Mutations in a minibinder against a histidine kinase domain protein

The target is a signal transduction histidine kinase dimerisation/phosphoacceptor domain-containing protein from Bacteroidota.

Target sequence: MATEEQQSLQGDGDFLKLRHDIRNQLSNIQLALAGLEFECDQTNEDLALYLSSIAESAKRIDKLLADHK

Starting binder sequence: SDDEIARQVVEIRVNVTIEPLSEWVYRVKILVEIVLRSGTVRVLYDEEMIVTNGFIKVILKLGKVRILVLINLISGNVLARAKGSNAKIIVRVQ

Predicted starting complex, target first:
């Protein structure tokens, strides 16, 4: 069983790892959205709006992580 | 014409170099080449950039051929796709 000191240090490391893992998933979401845009007919304005809205939200989440120290 | 060249493409080469400068900043070099039936190699895209996000998208056009390069900078994974061509795609990441 980890000591309280070890748990505190692992807690800080766990947050840094969580932040890294969340950023990775956000990047994967952006990759998937870009792939959908590439595959889809560009004349569908509603689809394009939905895709860009999701991409913008993912970008904003990444910025929140970057701004949170 | 670009359409005539596009019909001659047999291979698309994507070379990506990713250098993390910090947790949030990356230096990335992207080289995209096409190989023609004649064996001639031509550069379609050769850029070096500094980016502060975890994702890069590059879309290239050659006549009716479309090439997509996607980079997850966090994982180092690169995906390349093409439309309008049956060319083989080779990806190298460093």
């Amino acid at each position: 069983m980890a000591t309280e000191e070890q748990q505190s240090l692992q807690g800080d490391g766990d947050f840094l790892k969580l932040r890294h893992d969340i950023r990775n998933q956000l990047s994967n979401i952006q990759l998937a959205l870009a792939g959908l845009e590439f595959e889809c007919d560009q004349t569908n304005e509603d689809l394009a709006l939905y895709l860009s809205s999701i991409a913008e939200s993912a970008k904003r989440i990444d910025k929140l992580l970057a701004d949170h120290k | 014409s670009d359409d005539e060249i596009a019909r001659q493409v047999v291979e698309i080469r994507v070379n990506v170099t990713i250098e993390p400068l910090s947790e949030w900043v990356y230096r990335v070099k992207i080289l995209v080449e096409i190989v023609l039936r004649s064996g001639t190699v031509r550069v379609l895209y050769d850029e070096e950039m500094i980016v502060t996000n975890g994702f890069i998208k590059v879309i290239l056009k050659l006549g009716k051929v479309r090439i997509l390069v996607l980079i997850n900078l966090i994982s180092g994974n690169v995906l390349a796709r093409a439309k309008g061509s049956n060319a083989k795609i080779i990806v190298r990441v460093q």

Every verdict on binding rests on a modelled interface, so structures and outcomes alike are computed, not measured.

1. Q: The binder's Lys83, on strand 6, rests against target Phe38 and Glu39 and hydrogen-bonds to their backbone. Should we worry that p.Lys83Tyr harms binding? A: Yes, binding is predicted to worsen. Tyrosine keeps only the packing against Phe38, and the binder's Arg81 loses its own contact with that ring. Lysine's flexible, charged tip probably suits this helix end better. The starting design remains the parent, the best design so far.

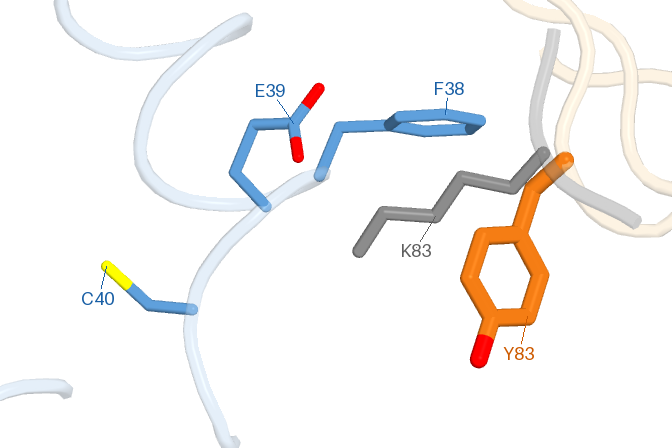
The p.Lys83Tyr site, with the old side chain gray, the new one orange and target Phe38, Glu39 and Cys40 blue. These views use one predicted model apiece and draw its polar contacts as dashes; the text goes by what most predictions agree on, which may be fewer bonds.

2. Q: Ile74, in a binder loop, nestles against target His20, Arg23 and Asn24. Will the target be bound less tightly after p.Ile74Asn? A: Yes, far less tightly in the prediction, and the parent stays. The variant has no reliable placement on the target. Asparagine is similar in size but polar, so the likely loss is hydrophobic packing against those side chains.

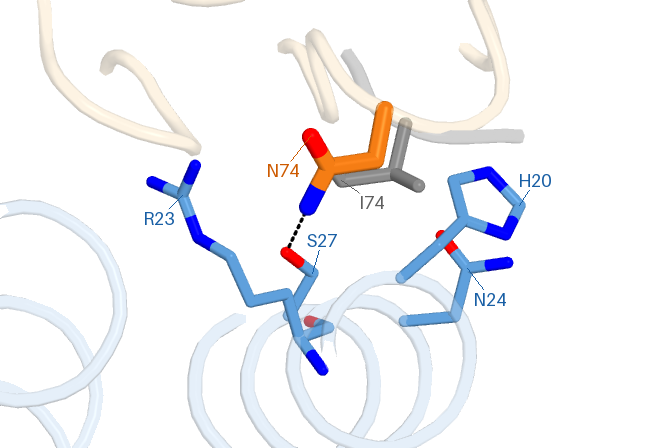
Binder mutation p.Ile74Asn beside target His20, Arg23, Asn24 and Ser27.

3. Q: Lys57, on binder strand 4, touches target Ala34 and forms a salt bridge with Glu37. Is binding preserved in the p.Lys57Leu variant? A: No, predicted binding is reduced, so we keep the parent. The modelled complex is too uncertain to show new contacts, but leucine cannot form a salt bridge, which plausibly accounts for the loss.

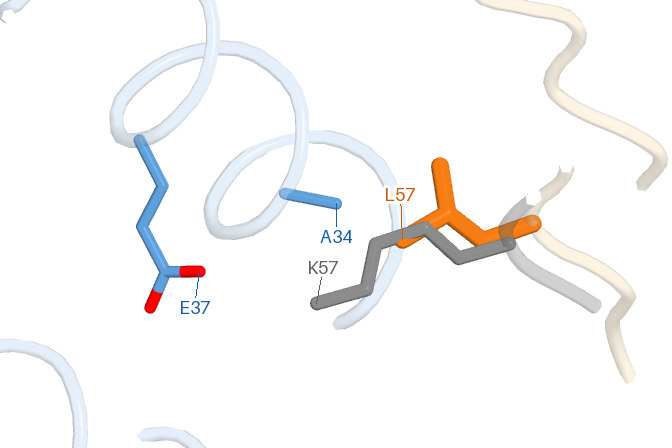
Binder mutation p.Lys57Leu with target Ala34 and Glu37.

4. Q: Take the same lysine, with its contacts to target Ala34 and Glu37. Is the binder weaker or stronger with p.Lys57Gly? A: Weaker, as modelled, and Lys57 stays. Glycine makes no lasting contact, although the binder's Phe55 now reaches target Ser27. Both leucine and glycine fall short, which suggests that the positive charge facing Glu37 matters.

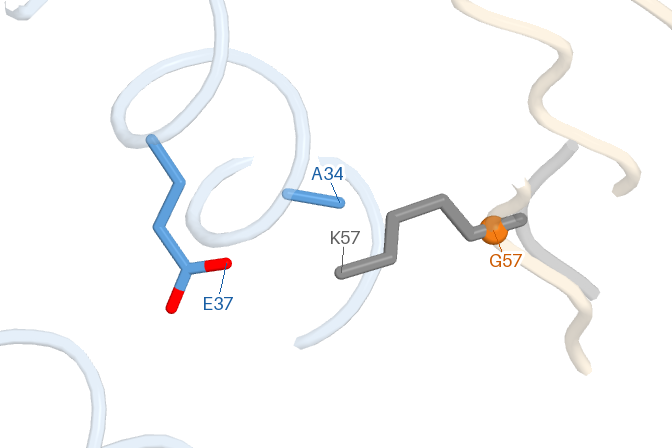
Binder mutation p.Lys57Gly with target Ala34 and Glu37.

5. Q: Asn72, on binder strand 5, hydrogen-bonds to target Asn24 and Asn28 and lies against Ser27 and Leu31. How does p.Asn72Thr affect the bound state? A: It is predicted to be greatly destabilised, and the mutation is dropped. No dependable binding geometry emerges. Threonine is polar too, but its short, branched side chain probably cannot span the target's asparagines as an amide does.

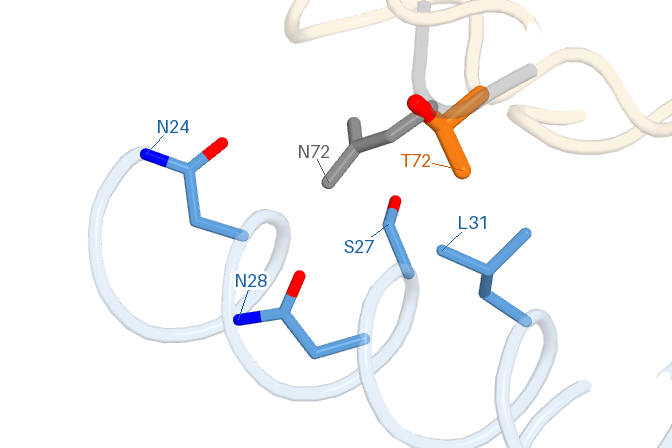
The p.Asn72Thr site, showing target Asn24, Ser27, Asn28 and Leu31.

6. Q: Phe55, on binder strand 4, lays its ring against target Gln30 and Leu31. Is there reason to fear for binding with p.Phe55Leu? A: Yes, predicted binding is far worse, and the parent is unchanged. The variant's position on the target is uncertain. Leucine is still hydrophobic, so the breadth and flatness of the ring seem to count.

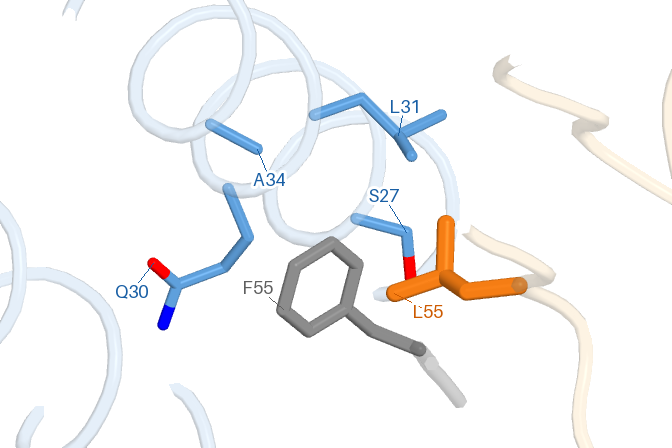
Binder mutation p.Phe55Leu near target Ser27, Gln30, Leu31 and Ala34.

7. Q: The binder's loop residue Trp24 covers target Arg19, Arg23, Leu65 and Ala66. Will the target be held less tightly after p.Trp24Glu? A: Yes, a looser hold is predicted, so Trp24 stays. The new contacts cannot be read with confidence. An acid can complement arginines, but it presumably cannot replace a large ring that packs against both them and their nonpolar neighbours.

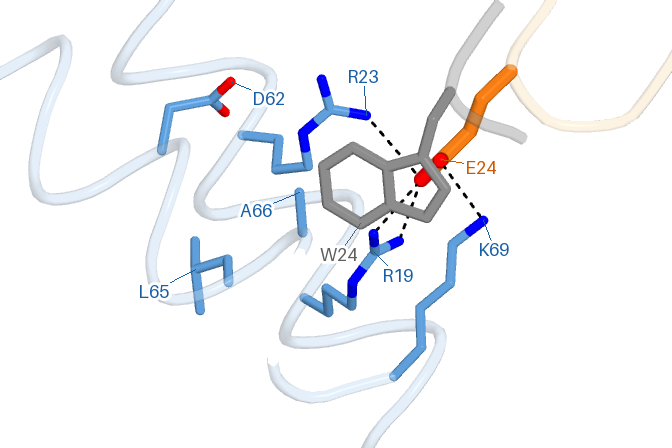
Binder mutation p.Trp24Glu among target Arg19, Arg23, Leu65 and Ala66.

8. Q: Leu68, on binder strand 5, leans on target Phe38. Does binding survive p.Leu68Met? A: Yes, it is essentially preserved in the prediction, though without a gain the parent stays. Methionine touches target Gly35 as well as Phe38, while the binder's Asn72 loses contact with target Leu31. Either hydrophobic side chain appears to serve, with the gain and loss perhaps cancelling.

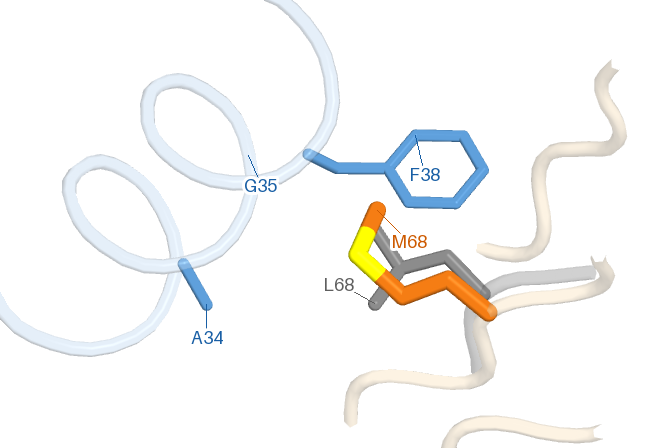
The p.Leu68Met site, showing target Ala34, Gly35 and Phe38.

9. Q: Return to the binder's Ile74, packed against target His20, Arg23 and Asn24. Is the binder weaker or stronger with p.Ile74Glu? A: Much weaker, by prediction, and we keep isoleucine. No trustworthy complex appears, so there is no evidence of a salt bridge to Arg23. Together with step 2, this suggests that the site needs nonpolar bulk despite its polar surroundings.

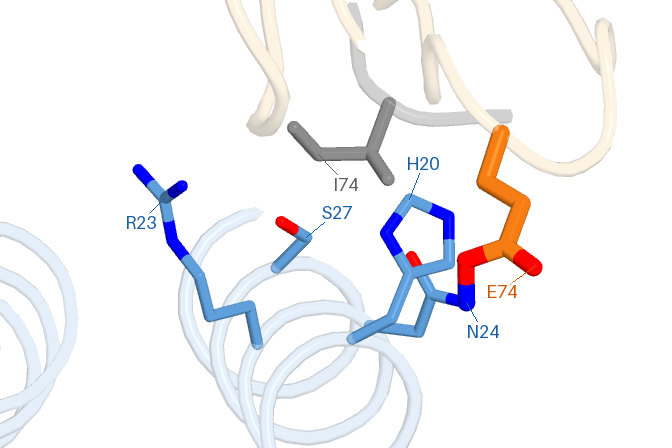
Binder mutation p.Ile74Glu beside target His20, Arg23, Asn24 and Ser27.

10. Q: Ser75, in a binder loop, only grazes target Asn24. What does p.Ser75His do to the bound state? A: The modelled bound state is greatly destabilised, and the parent stands. The variant cannot be placed reliably, and serine's faint contact does not explain so large an effect. There may be too little room for a ring, or the loop carrying Ile74 may change shape.

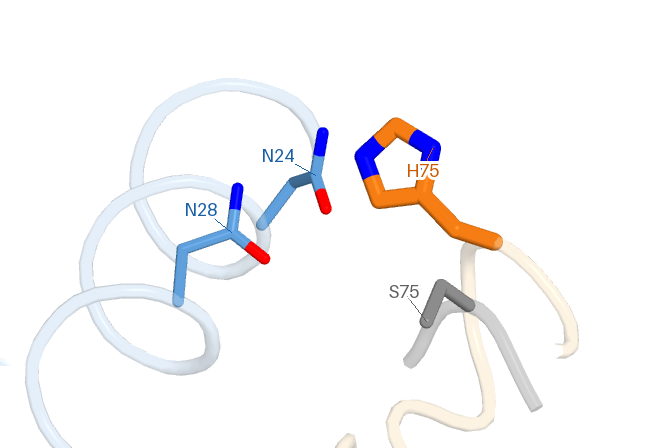
Binder mutation p.Ser75His with target Asn24 and Asn28.

11. Q: Ile67, on binder strand 5, makes only marginal contact with target Phe38. Should p.Ile67Arg worry us? A: Yes, binding is expected to worsen, so it is set aside. Arginine also scarcely reaches Phe38. The binder's Arg66 gains a hydrogen bond to that residue's backbone, but Lys83 loses its own, along with its packing against target Glu39, and binder Phe55 leaves target Leu31. The harm seems indirect, perhaps through a shift of the sheet.

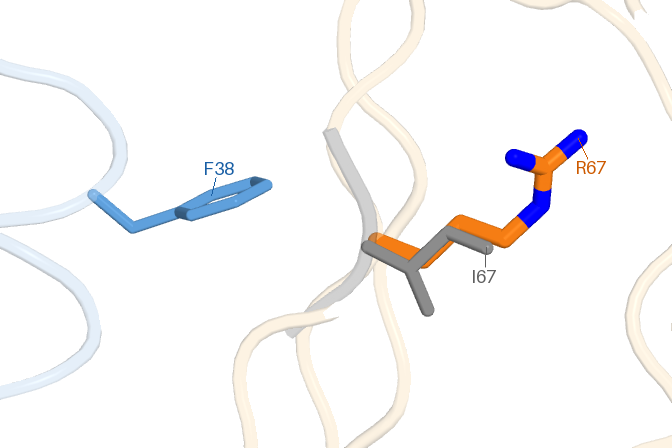
Binder mutation p.Ile67Arg with target Phe38.

12. Q: Asn53, in a binder loop, just brushes target Arg23. Will the target be bound less tightly after p.Asn53Asp? A: No, more tightly according to the prediction, and this variant becomes the parent. Aspartate still only brushes Arg23, so the contacts do not explain the gain. Longer-range attraction between the acid and the arginine is one possibility.

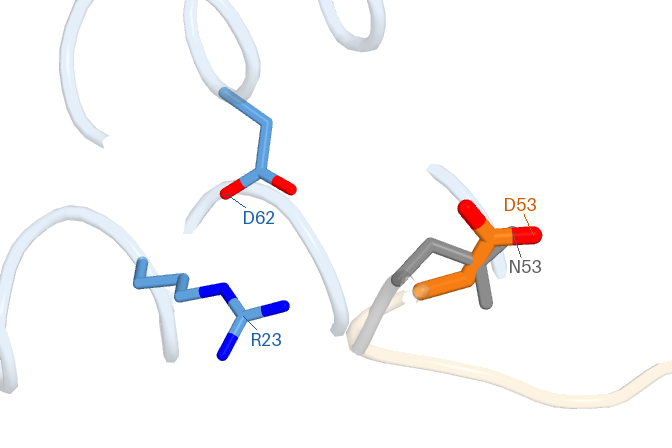
The p.Asn53Asp site, showing target Arg23 and Asp62.

13. Q: In this parent, Asn72 hydrogen-bonds to target Asn24 and Asn28, including the backbone of Asn24, and rests on Ser27. Is binding preserved with p.Asn72Val? A: No, it is predicted to fall sharply, and Asn72 is kept. The bound arrangement is unresolved. Valine's side chain cannot hydrogen-bond and is branched like threonine's, so both results point to a need for the amide's shape and chemistry.

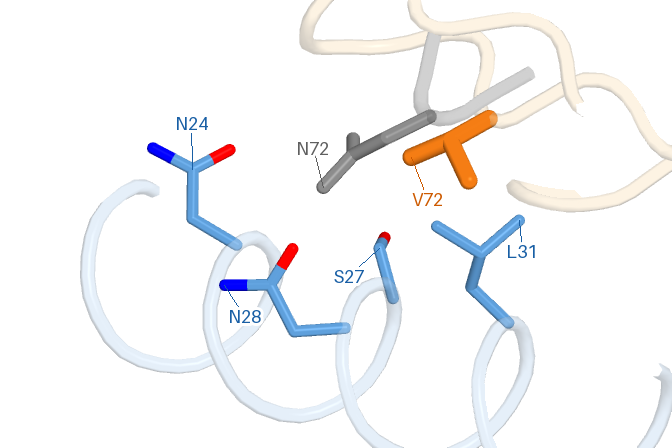
Binder mutation p.Asn72Val beside target Asn24, Ser27, Asn28 and Leu31.

14. Q: The binder's Trp24 still lies across target Arg19, Arg23, Leu65 and Ala66. Is binding weaker or stronger with p.Trp24Asp? A: Weaker, as computed, and the parent is retained. Aspartate forms salt bridges with target Arg19, Arg23 and Lys69, but the ring's packing is gone. As with glutamate, charge seems a poor exchange for buried surface, perhaps because water competes for exposed charges.

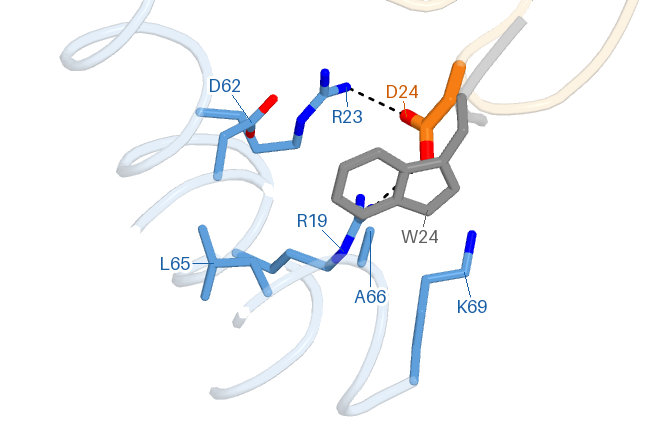
Binder mutation p.Trp24Asp among target Arg19, Arg23, Leu65, Ala66 and Lys69.

15. Q: Leu70, on binder strand 5, presses against target Leu31 and Ala34. How would you characterise the effect of p.Leu70Ala on the bound state? A: It is predicted to be stabilised, and the mutation joins p.Asn53Asp in the parent. Alanine hardly reaches either residue, but binder Leu68 now meets Ala34 and binder Leu79 meets Leu31. The smaller side chain may let the sheet settle closer, outweighing a new like-charge approach between binder Asp53 and target Asp62.

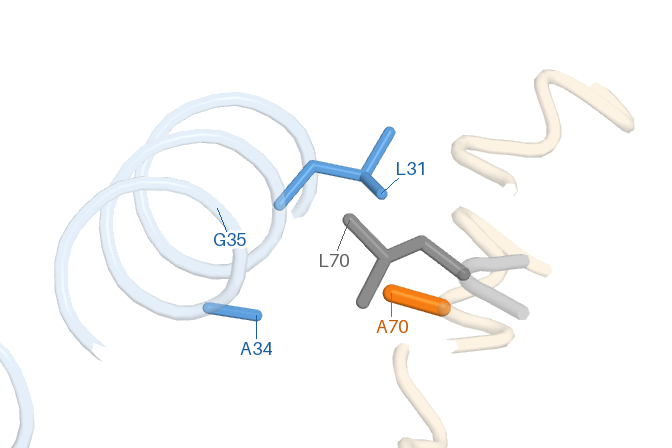
The p.Leu70Ala site, showing target Leu31, Ala34 and Gly35.

16. Q: Gly54, in a binder loop, hydrogen-bonds through its backbone to target Ser27. Should we worry that p.Gly54Asn harms binding? A: No, it is predicted to enhance binding, and it is carried forward. Asparagine keeps that bond, packs against Ser27 and hydrogen-bonds to the backbone of target Arg23. Binder Asn72 also gains a bond to Ser27, and binder Ala70 settles against target Leu31. The added side chain probably anchors the loop to the helix.

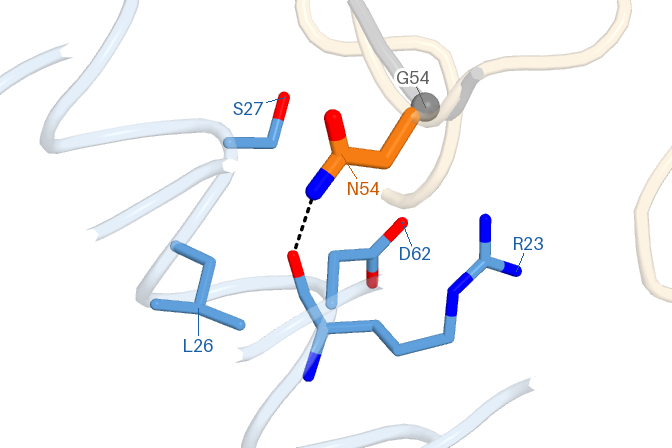
Binder mutation p.Gly54Asn near target Arg23, Leu26, Ser27 and Asp62.

17. Q: Phe55 of the new parent still contacts target Gln30 and Leu31. Will the target be held less tightly after p.Phe55Leu in this setting? A: Yes, though the predicted loss is smaller than in step 6, and Phe55 stays. Leucine keeps the same partners, but binder Asn54 trades its bond to the target's Arg23 backbone for one to Asp62. Binder Leu68 and Ala70 lose their packing against target Ala34 and Leu31, respectively. The ring appears to help seat its neighbours.

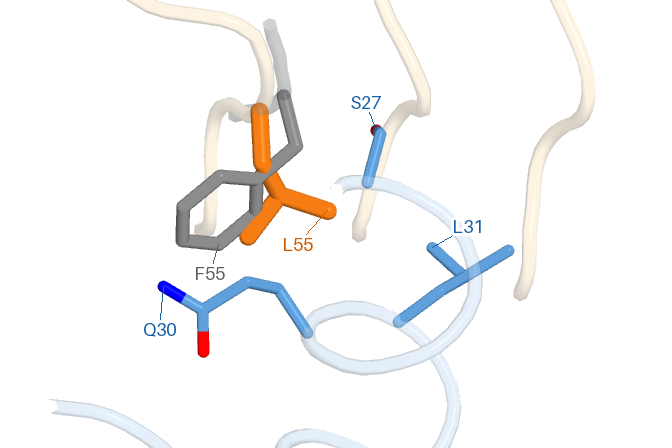
Binder mutation p.Phe55Leu with target Ser27, Gln30 and Leu31.

18. Q: Ile71, on binder strand 5, has only glancing contact with target Ser27 and Leu31. Is binding preserved in the p.Ile71Val variant? A: Yes, predicted binding is essentially unchanged, and the parent is kept. Valine's contacts are just as faint. Both side chains suit a strand, and the missing carbon probably matters little to the interface.

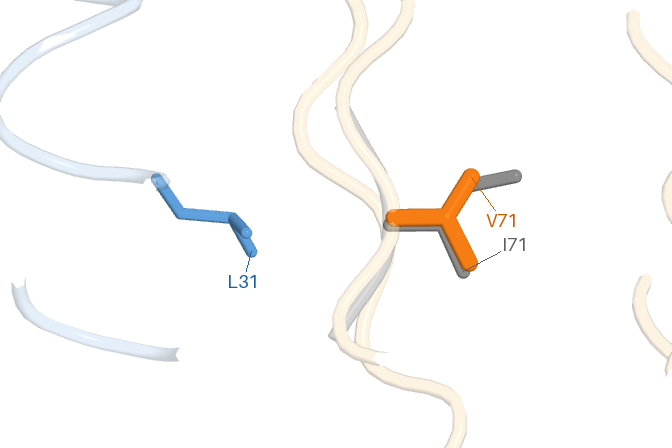
Binder mutation p.Ile71Val with target Leu31.

The best design in this ranked series carries p.Asn53Asp + p.Gly54Asn + p.Leu70Ala. It is predicted to bind far better than the start, and its interface is modelled with confidence.

Final binder sequence: SDDEIARQVVEIRVNVTIEPLSEWVYRVKILVEIVLRSGTVRVLYDEEMIVTDNFIKVILKLGKVRILVAINLISGNVLARAKGSNAKIIVRVQ

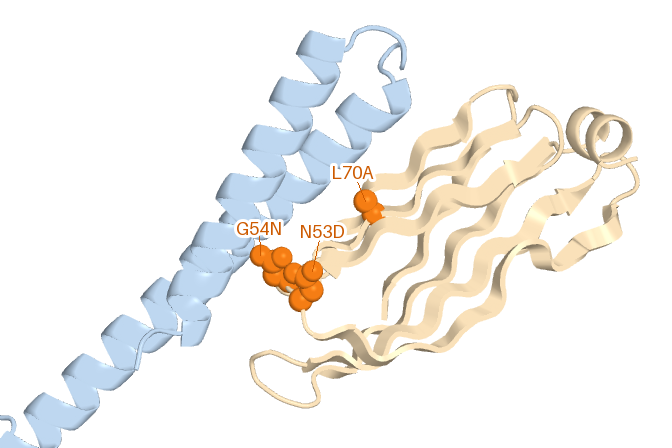
The whole final complex, with the target pale blue, the binder pale orange and the side chains that differ from the start as orange spheres.

What, then, does this target want from a binder? The predictions favor hydrophobic cover along its Leu31, Ala34 and Phe38. The binder supplies this with an aromatic ring at 55, leucine or methionine at 68, and a small alanine at 70 that appears to let Leu79 join in. Around target Arg23, Asn24, Ser27 and Asn28, they favor hydrogen-bonding asparagines at binder positions 54 and 72, flanked by the nonpolar bulk of Trp24 and Ile74. Aspartate is preferred at binder position 53, for uncertain reasons, and lysines at 57 and 83, facing target Glu37 and the helix end at Phe38 and Glu39.

The predictions argue against acids at binder position 24, polar side chains at 74, short branched ones at 72, leucine at 55 and the loss of either lysine. They also disfavor histidine at 75 and arginine at 67, even though the original residues there hardly meet the target.